# Shaping an antibody Fv against ribosome-binding factor A

A lysine, with its long hydrocarbon stem and positively charged tip, sits in a surface loop of ribosome-binding factor A from Anaeromyxobacter. This loop and the helices beside it form the target site for a designed antibody Fv. All structures and binding outcomes in this document are computational predictions, not measurements.

Target sequence: MSTHSRPARVAEEFRHGLADVIARGLKDPRVTGFITVTGAKMSPDLKEVTAYVSIHAEDAERERTLEGLKAASTFLQREVARSLRLRHTPHLRFVYDESVARGDRIERLLKEAREKDSHGES

Starting design: VH: QVQLVQSGAEVKKPGASVKVSCKASGYTSTSSIMHWVRQAPGQGLEWMGYIIPSVDLIKYHQNFKDRVTMTRDTSISTAYMELSRLRSDDTAVYYCARTREDDPENLSFGYWGQGTTVTVSS VL: DIVMSQSPSSLSASVGDRVTITCKSSQSLLYSIIGMYALAWYQQKPGKSPKLLIYWAYYRESGVPDRFSGSGSGTDFTLTISSLQPEDFATYYCQQYYNGFTFGQGTKLEIK

Computed backbone of the complex, before any changes:
Amino acid sequence: MSTHSRPARVAEEFRHGLADVIARGLKDPRVTGFITVTGAKMSPDLKEVTAYVSIHAEDAERERTLEGLKAASTFLQREVARSLRLRHTPHLRFVYDESVARGDRIERLLKEAREKDSHGES
Amino acid sequence: QVQLVQSGAEVKKPGASVKVSCKASGYTSTSSIMHWVRQAPGQGLEWMGYIIPSVDLIKYHQNFKDRVTMTRDTSISTAYMELSRLRSDDTAVYYCARTREDDPENLSFGYWGQGTTVTVSS
Amino acid sequence: DIVMSQSPSSLSASVGDRVTITCKSSQSLLYSIIGMYALAWYQQKPGKSPKLLIYWAYYRESGVPDRFSGSGSGTDFTLTISSLQPEDFATYYCQQYYNGFTFGQGTKLEIK
């Protein structure tokens, strides 16, 4: 029985550290959206990490914020690895997490439907 | 070696407009920030604004926002600054300047153009 | 806007002198992610464009002589030239890049 806990534990520590660094604020002017680090996945050899993010912003702001995050990946992987005292800095890549944006869209549609029903009954 | 080459000197009358160009060479990325800075004769440096050519993100200093337009043509690695409704106190040397590419969080101005003298006289 | 105040406005010194120029910001320039100050120093010789000397308050740009050094913390920063050379005749500007971009008014250094 292999323990998959080591890459998973490091991935969770990396997710938390990444969220902390991003929360303190990047100075790149492209990065203005509200960013949530929703997950991370670490390769078995700990050389690659994928961070899943969602960005709460209008479409254009979202796109440039994601571009700015991707441009900062070398900076971010170094700072997070340093704070976690990792022996080797994993290569960080970002994947946009559509699930949060989908949830927000569903909530808006439900709110609009309730308002329409309430208005129509009166 | 990154070089910023600006358009030549201009002599203008009050009320006219001037458009200064800044061409980047020796480097092809459009992700760094291009700033515009002016210096009146015998005076200090005055930041006018920036453009990020890759995402067409622009910020003007409040003192210039009603008269300045910054644009770019990424196909020829060139940024432009246009100042309208010129006054005699717009007589200055106009510089383009660029942030370093190797650290997007370091927003200092690592590269400067040679300057473009704009003289506004009747 | 973060205000940057330089002193002195001008000074004269002899070749070989140690020269200090100070710069004060209206608020802290500390970039907490890396623990450094978002402060730069530039040199501008007559008729030339500015040249970056120091970034992150302490780090010399490539090609800048060892006699130039930056120091300070919080809101108070200093550029030091440890042994003044004839080619150091110039105007020196500090600049913050913490929030927006603001230059100090400049310090003109004349060599006797």

Residues are numbered sequentially along each chain, without an antibody numbering scheme, and the lysine is target K27. Each mutant is made from, and compared with, the working design, meaning the best design so far.

## 1. Light-chain position 98

The change is Y to D at position 98 in CDR-L3. Light-chain Y98 lies against target K27 and hydrogen-bonds to it through the backbone.

This mutant is expected to be a much stronger binder and becomes the working design. D98 keeps the backbone bond and adds a salt bridge to K27, while light-chain Y31 and I33 gain contact with target F75 and E79, respectively. Pairing the lysine with an opposite charge is the likely source of the gain.

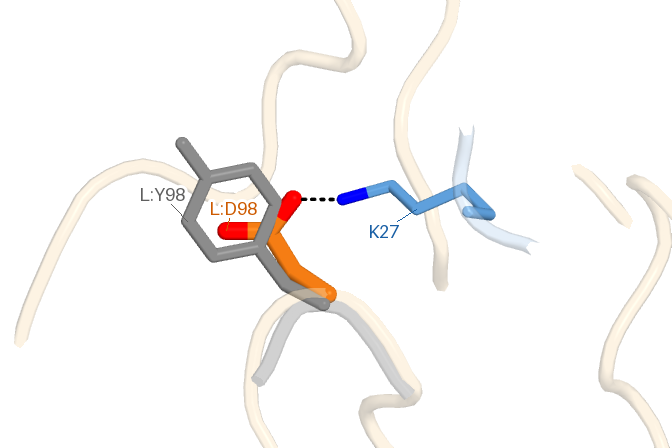
Light-chain Y to D at position 98 beside target K27, with the old side chain gray, the new one orange and the target blue. The close-ups each come from a single predicted structure, whose polar contacts are dashed; a bond that most other predictions lack is treated as absent in the text.

## 2. Heavy-chain position 107

Heavy-chain L107, in CDR-H3, also rests against target K27. Here the change is L to D at position 107.

The calculation strongly disfavors it, and leucine stays. No reliable model of the complex emerges. Leucine may cover the lysine's nonpolar stem, where a carboxylate would be costly to bury.

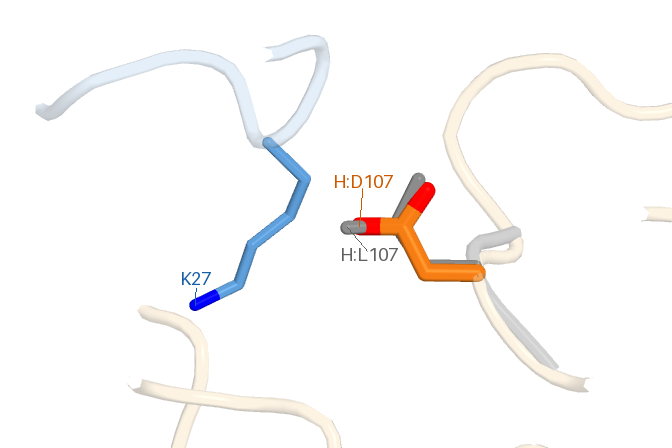
Heavy-chain L to D at position 107, overlaid on the working design's pose near target K27.

## 3. Heavy-chain positions 31, 50 and 54

This mutant combines heavy-chain S to K at position 31, Y to F at position 50 and S to Y at position 54. S31 in CDR-H1 only grazes target R30 and E67. In CDR-H2, Y50 contacts target P29 and S54 hydrogen-bonds to target E67.

The combination ranks far lower and is dropped. Its binding geometry is uncertain, and no single change can be blamed. Repulsion from target R30, loss of the Y50 hydroxyl and crowding at position 54 are all possible.

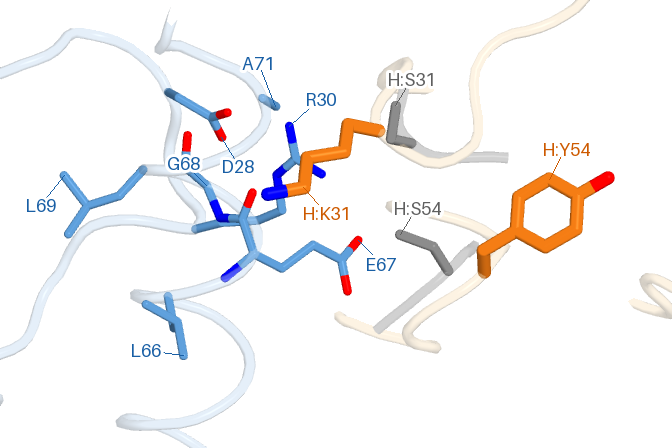
Heavy-chain S to K at position 31 and S to Y at position 54, superimposed on the working design's pose near target D28, R30 and E67.

## 4. Heavy-chain position 50, light-chain positions 31 and 34

Heavy-chain Y to V at position 50 accompanies light-chain Y to E at position 31 and I to F at position 34. Y50 touches target P29. In CDR-L1, Y31 meets target K27 and F75, and I34 meets target F75 and E79.

Together the changes are predicted to diminish binding sharply, so none is kept. The Fv cannot be placed with confidence. Removing the tyrosine rings may strip packing from the target loop, although the bulkier F34 could also contribute.

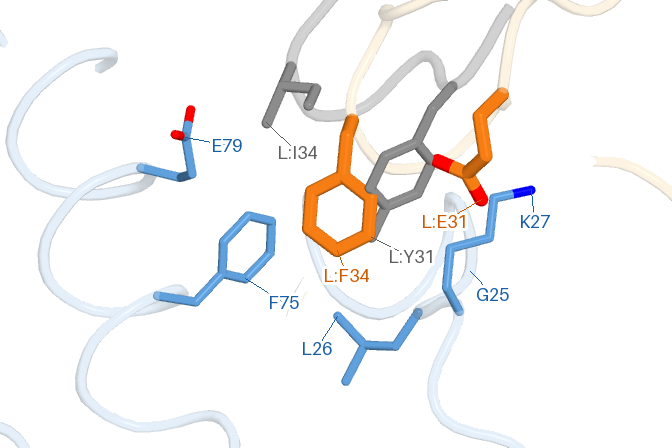
Light-chain I to F at position 34 and Y to E at position 31, overlaid on the working design's pose near target K27, F75 and E79.

## 5. Heavy-chain position 105

The change is E to Q at position 105 in CDR-H3. Heavy-chain E105 lies among target L26, K27 and F75 and hydrogen-bonds to the backbone of K27 and D28.

The mutant ranks higher and is carried forward. Q105 retains the backbone bonds and the packing with L26 and F75, though not with K27. Light-chain Y31 gains a hydrogen bond to the backbone of target G25, and light-chain W56 now touches K27. A neutral amide, able to both donate and accept hydrogen bonds, probably suits this partly nonpolar niche better than a charge.

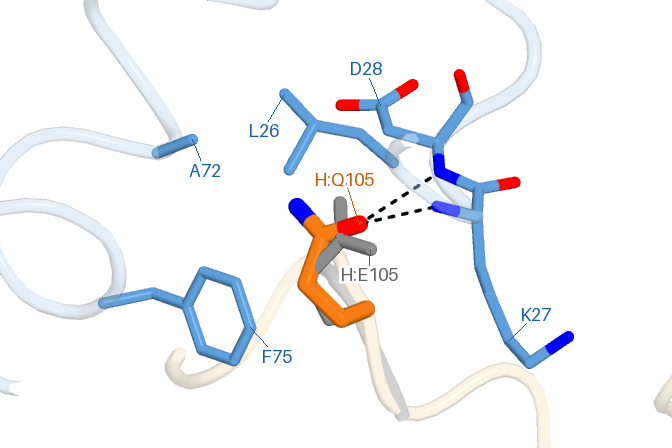
Heavy-chain E to Q at position 105 among target L26, K27, D28 and F75.

## 6. Heavy-chain positions 55 and 110, light-chain position 34

Heavy-chain V to T at position 55 and G to A at position 110 join light-chain I to T at position 34. V55 contacts target R30 and R64, G110 has no lasting target contact, and I34 contacts target F75 and E79.

The calculation favors this mutant, and all three changes enter the working design. T55 keeps the same partners, A110 makes no steady contact, and T34 retains F75 but loses E79. Heavy-chain S54 also loses its hydrogen bond to target E67. These contacts do not explain the gain.

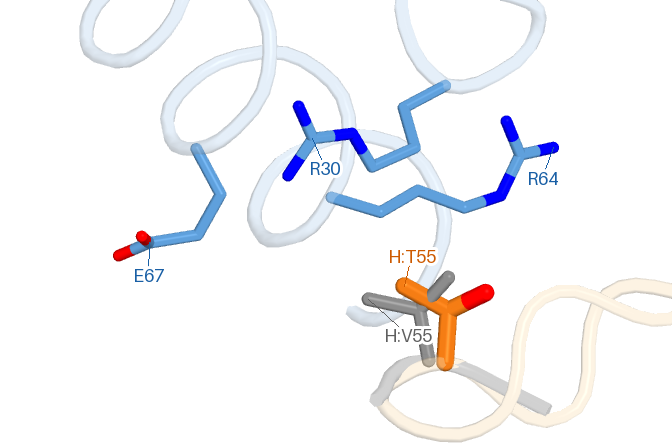
Heavy-chain V to T at position 55 near target R30, R64 and E67.

## 7. Heavy-chain position 57

In the working design, heavy-chain L57 of CDR-H2 leans on target P29. The change is L to E at position 57.

The mutant is expected to be a weaker binder and is set aside. E57 packs against target R64 and forms a salt bridge with it, but leaves P29. The ion pair apparently fails to repay the lost nonpolar contact.

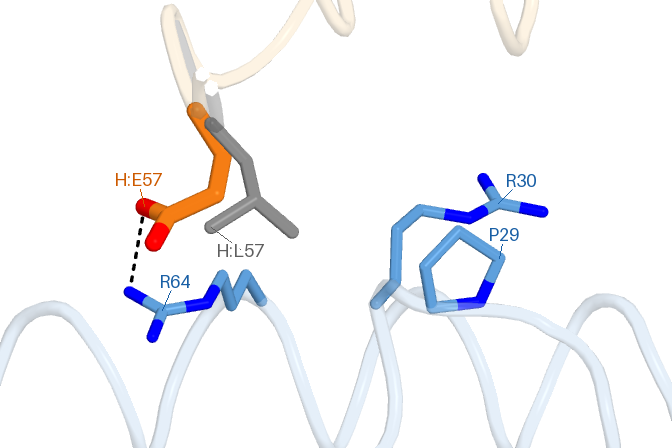
Heavy-chain L to E at position 57 with target P29, R30 and R64.

## 8. Light-chain position 31

The change is Y to A at position 31. Light-chain Y31 lies against target K27 and F75 and hydrogen-bonds to the G25 backbone.

This is predicted to diminish binding greatly, so tyrosine remains. A31 has no steady target contact, and its neighbors adjust. Light-chain S32 bonds to the backbone of target R24, while light-chain I33 gains target G25 and L26 but loses E79 and a backbone hydrogen bond to R82. Heavy-chain Q105 also loses its bond to target D28. The tyrosine thus seems both to grip the loop and to organize nearby contacts.

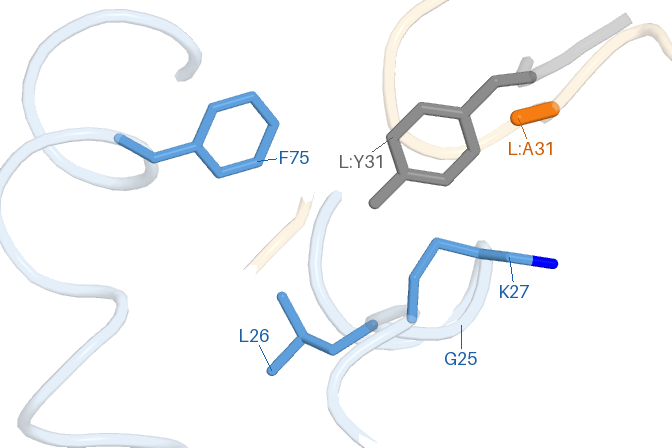
Light-chain Y to A at position 31 beside target G25, L26, K27 and F75.

## 9. Light-chain position 97

Light-chain Y97 in CDR-L3 only brushes target K27. The change is Y to P at position 97.

The mutant ranks far lower and is discarded. P97 has no lasting target contact, and neighboring D98 loses its backbone hydrogen bond to K27. Proline restricts backbone geometry and probably bends the CDR out of shape.

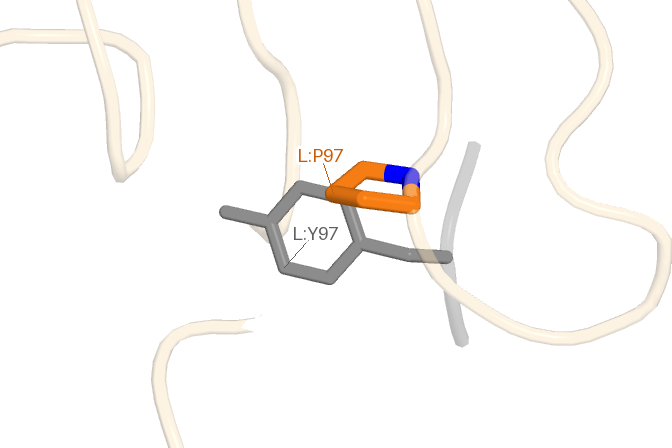
Light-chain Y to P at position 97, with no target residue near enough to draw.

## 10. Heavy-chain positions 33, 57 and 107

The heavy-chain changes are I to L at position 33, L to E at position 57 and L to F at position 107. I33 and L57 touch target P29, and L107 touches target K27.

Heavily disfavored by the calculation, this mutant is not kept. It yields no dependable pose. E57 already ranks lower alone, and the altered shapes of L33 and F107 may add strain, but their effects cannot be separated.

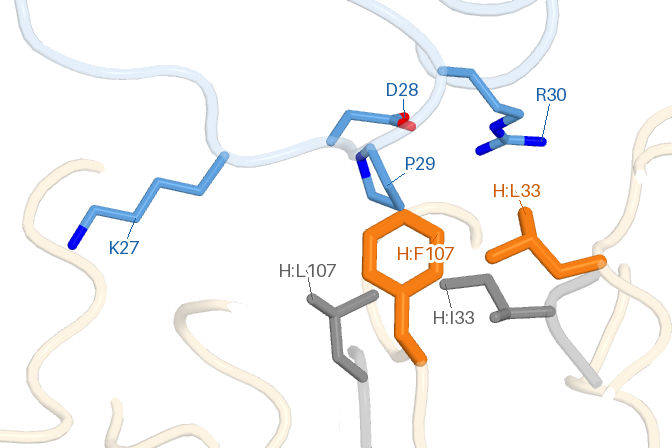
Heavy-chain L to F at position 107 and I to L at position 33 near target K27, D28, P29 and R30.

## 11. Heavy-chain position 55

Heavy-chain T55 contacts target R30 and R64. A change of T to V at position 55 restores the starting residue.

The mutant ranks about the same, and T55 stays. V55 contacts R64 without R30. Threonine therefore seems dispensable, suggesting that the gain in mutant 6 comes from heavy-chain A110, light-chain T34 or both.

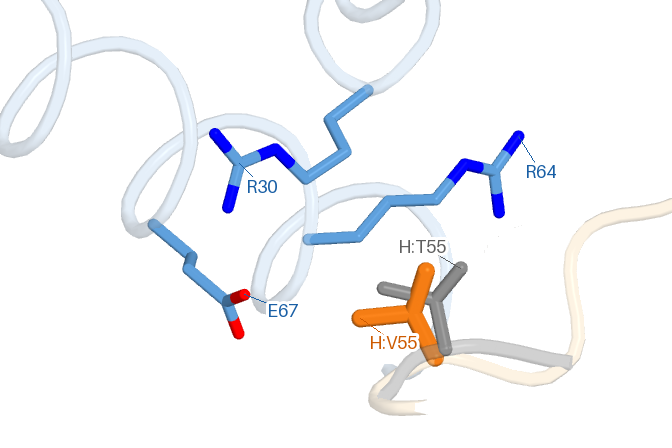
Heavy-chain T to V at position 55 near target R30, R64 and E67.

## 12. Light-chain position 32

The change is S to Q at position 32 in CDR-L1, where light-chain S32 makes only glancing contact with target R24.

Predicted binding is essentially unchanged, and the working design keeps serine. Q32 likewise just skims R24, so its extra length probably finds little to engage.

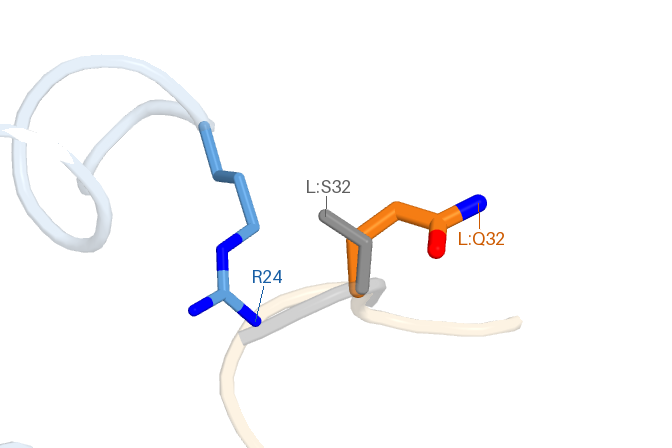
Light-chain S to Q at position 32 beside target R24.

## 13. Heavy-chain position 104

Heavy-chain P104 in CDR-H3 sits against target D28 and A71. The change is P to R at position 104.

The calculation shows no clear preference, so proline is retained. R104 keeps those contacts and forms salt bridges with target D28 and E67, but also presses against the positively charged target R30. Attraction and repulsion may roughly cancel.

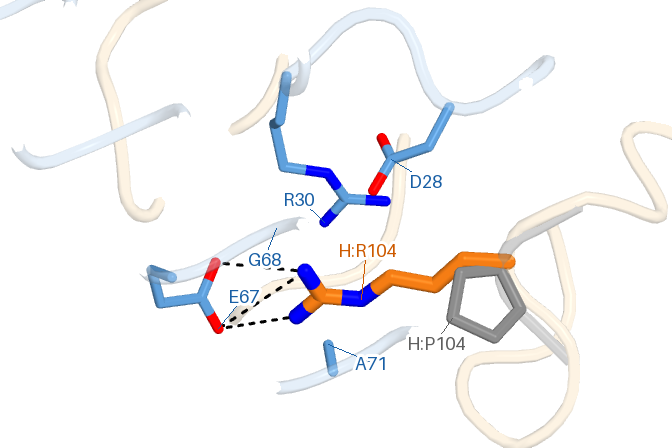
Heavy-chain P to R at position 104 among target D28, R30, E67 and A71.

## 14. Heavy-chain position 105

The change is Q to Y at position 105. Heavy-chain Q105 nestles against target L26 and F75 while hydrogen-bonding to the backbone of K27 and D28.

A much weaker binder is expected, and glutamine stays. No trustworthy bound arrangement is found. Glutamate and glutamine both fit here, so the rigid tyrosine ring is probably too bulky to reproduce their backbone bonds.

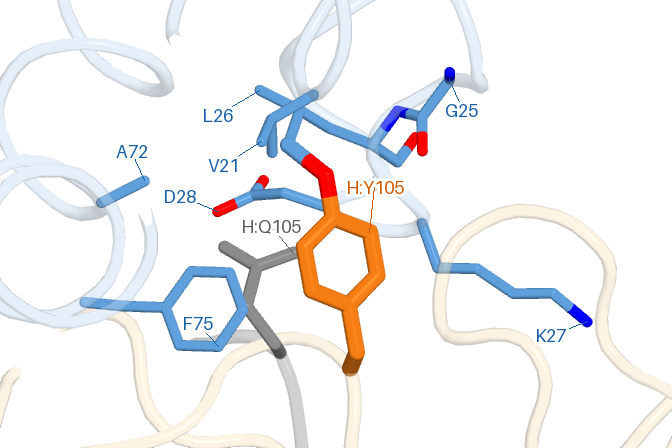
Heavy-chain Q to Y at position 105 with target L26, K27, D28 and F75.

## The resulting design

Mutant 6 is the best overall and is expected to be a far stronger binder than the starting design. It carries heavy-chain T55, Q105 and A110 with light-chain T34 and D98.

Final design: VH: QVQLVQSGAEVKKPGASVKVSCKASGYTSTSSIMHWVRQAPGQGLEWMGYIIPSTDLIKYHQNFKDRVTMTRDTSISTAYMELSRLRSDDTAVYYCARTREDDPQNLSFAYWGQGTTVTVSS VL: DIVMSQSPSSLSASVGDRVTITCKSSQSLLYSITGMYALAWYQQKPGKSPKLLIYWAYYRESGVPDRFSGSGSGTDFTLTISSLQPEDFATYYCQQYDNGFTFGQGTKLEIK

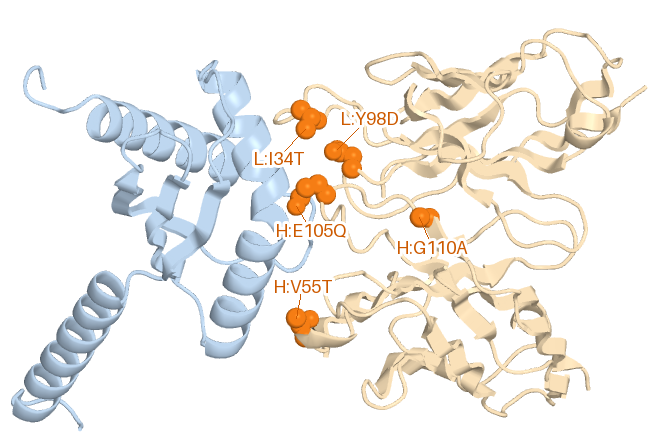
The whole final complex, with the target pale blue, the binder pale orange and side chains that differ from the start as orange spheres.

## What this target wants from a binder

The predictions favor surrounding target K27 with an acid at light-chain position 98 and aromatic or aliphatic packing from light-chain Y31 and W56 and heavy-chain L107. At heavy-chain position 105 they prefer a slim, neutral amide that bonds to the target loop's backbone. They also favor keeping nonpolar cover on target P29, supplied by heavy-chain I33, Y50, I52 and L57, while light-chain I33 and T34 meet the helical surface around target F75.

Heavy-chain positions 55 and 104 and light-chain position 32 tolerate the alternatives tried. The calculations argue against acids at heavy-chain positions 57 and 107, a bulky ring at heavy-chain position 105, alanine at light-chain position 31 and proline at light-chain position 97. A new salt bridge appears most useful when it preserves the hold on the target loop and brings no like charges together.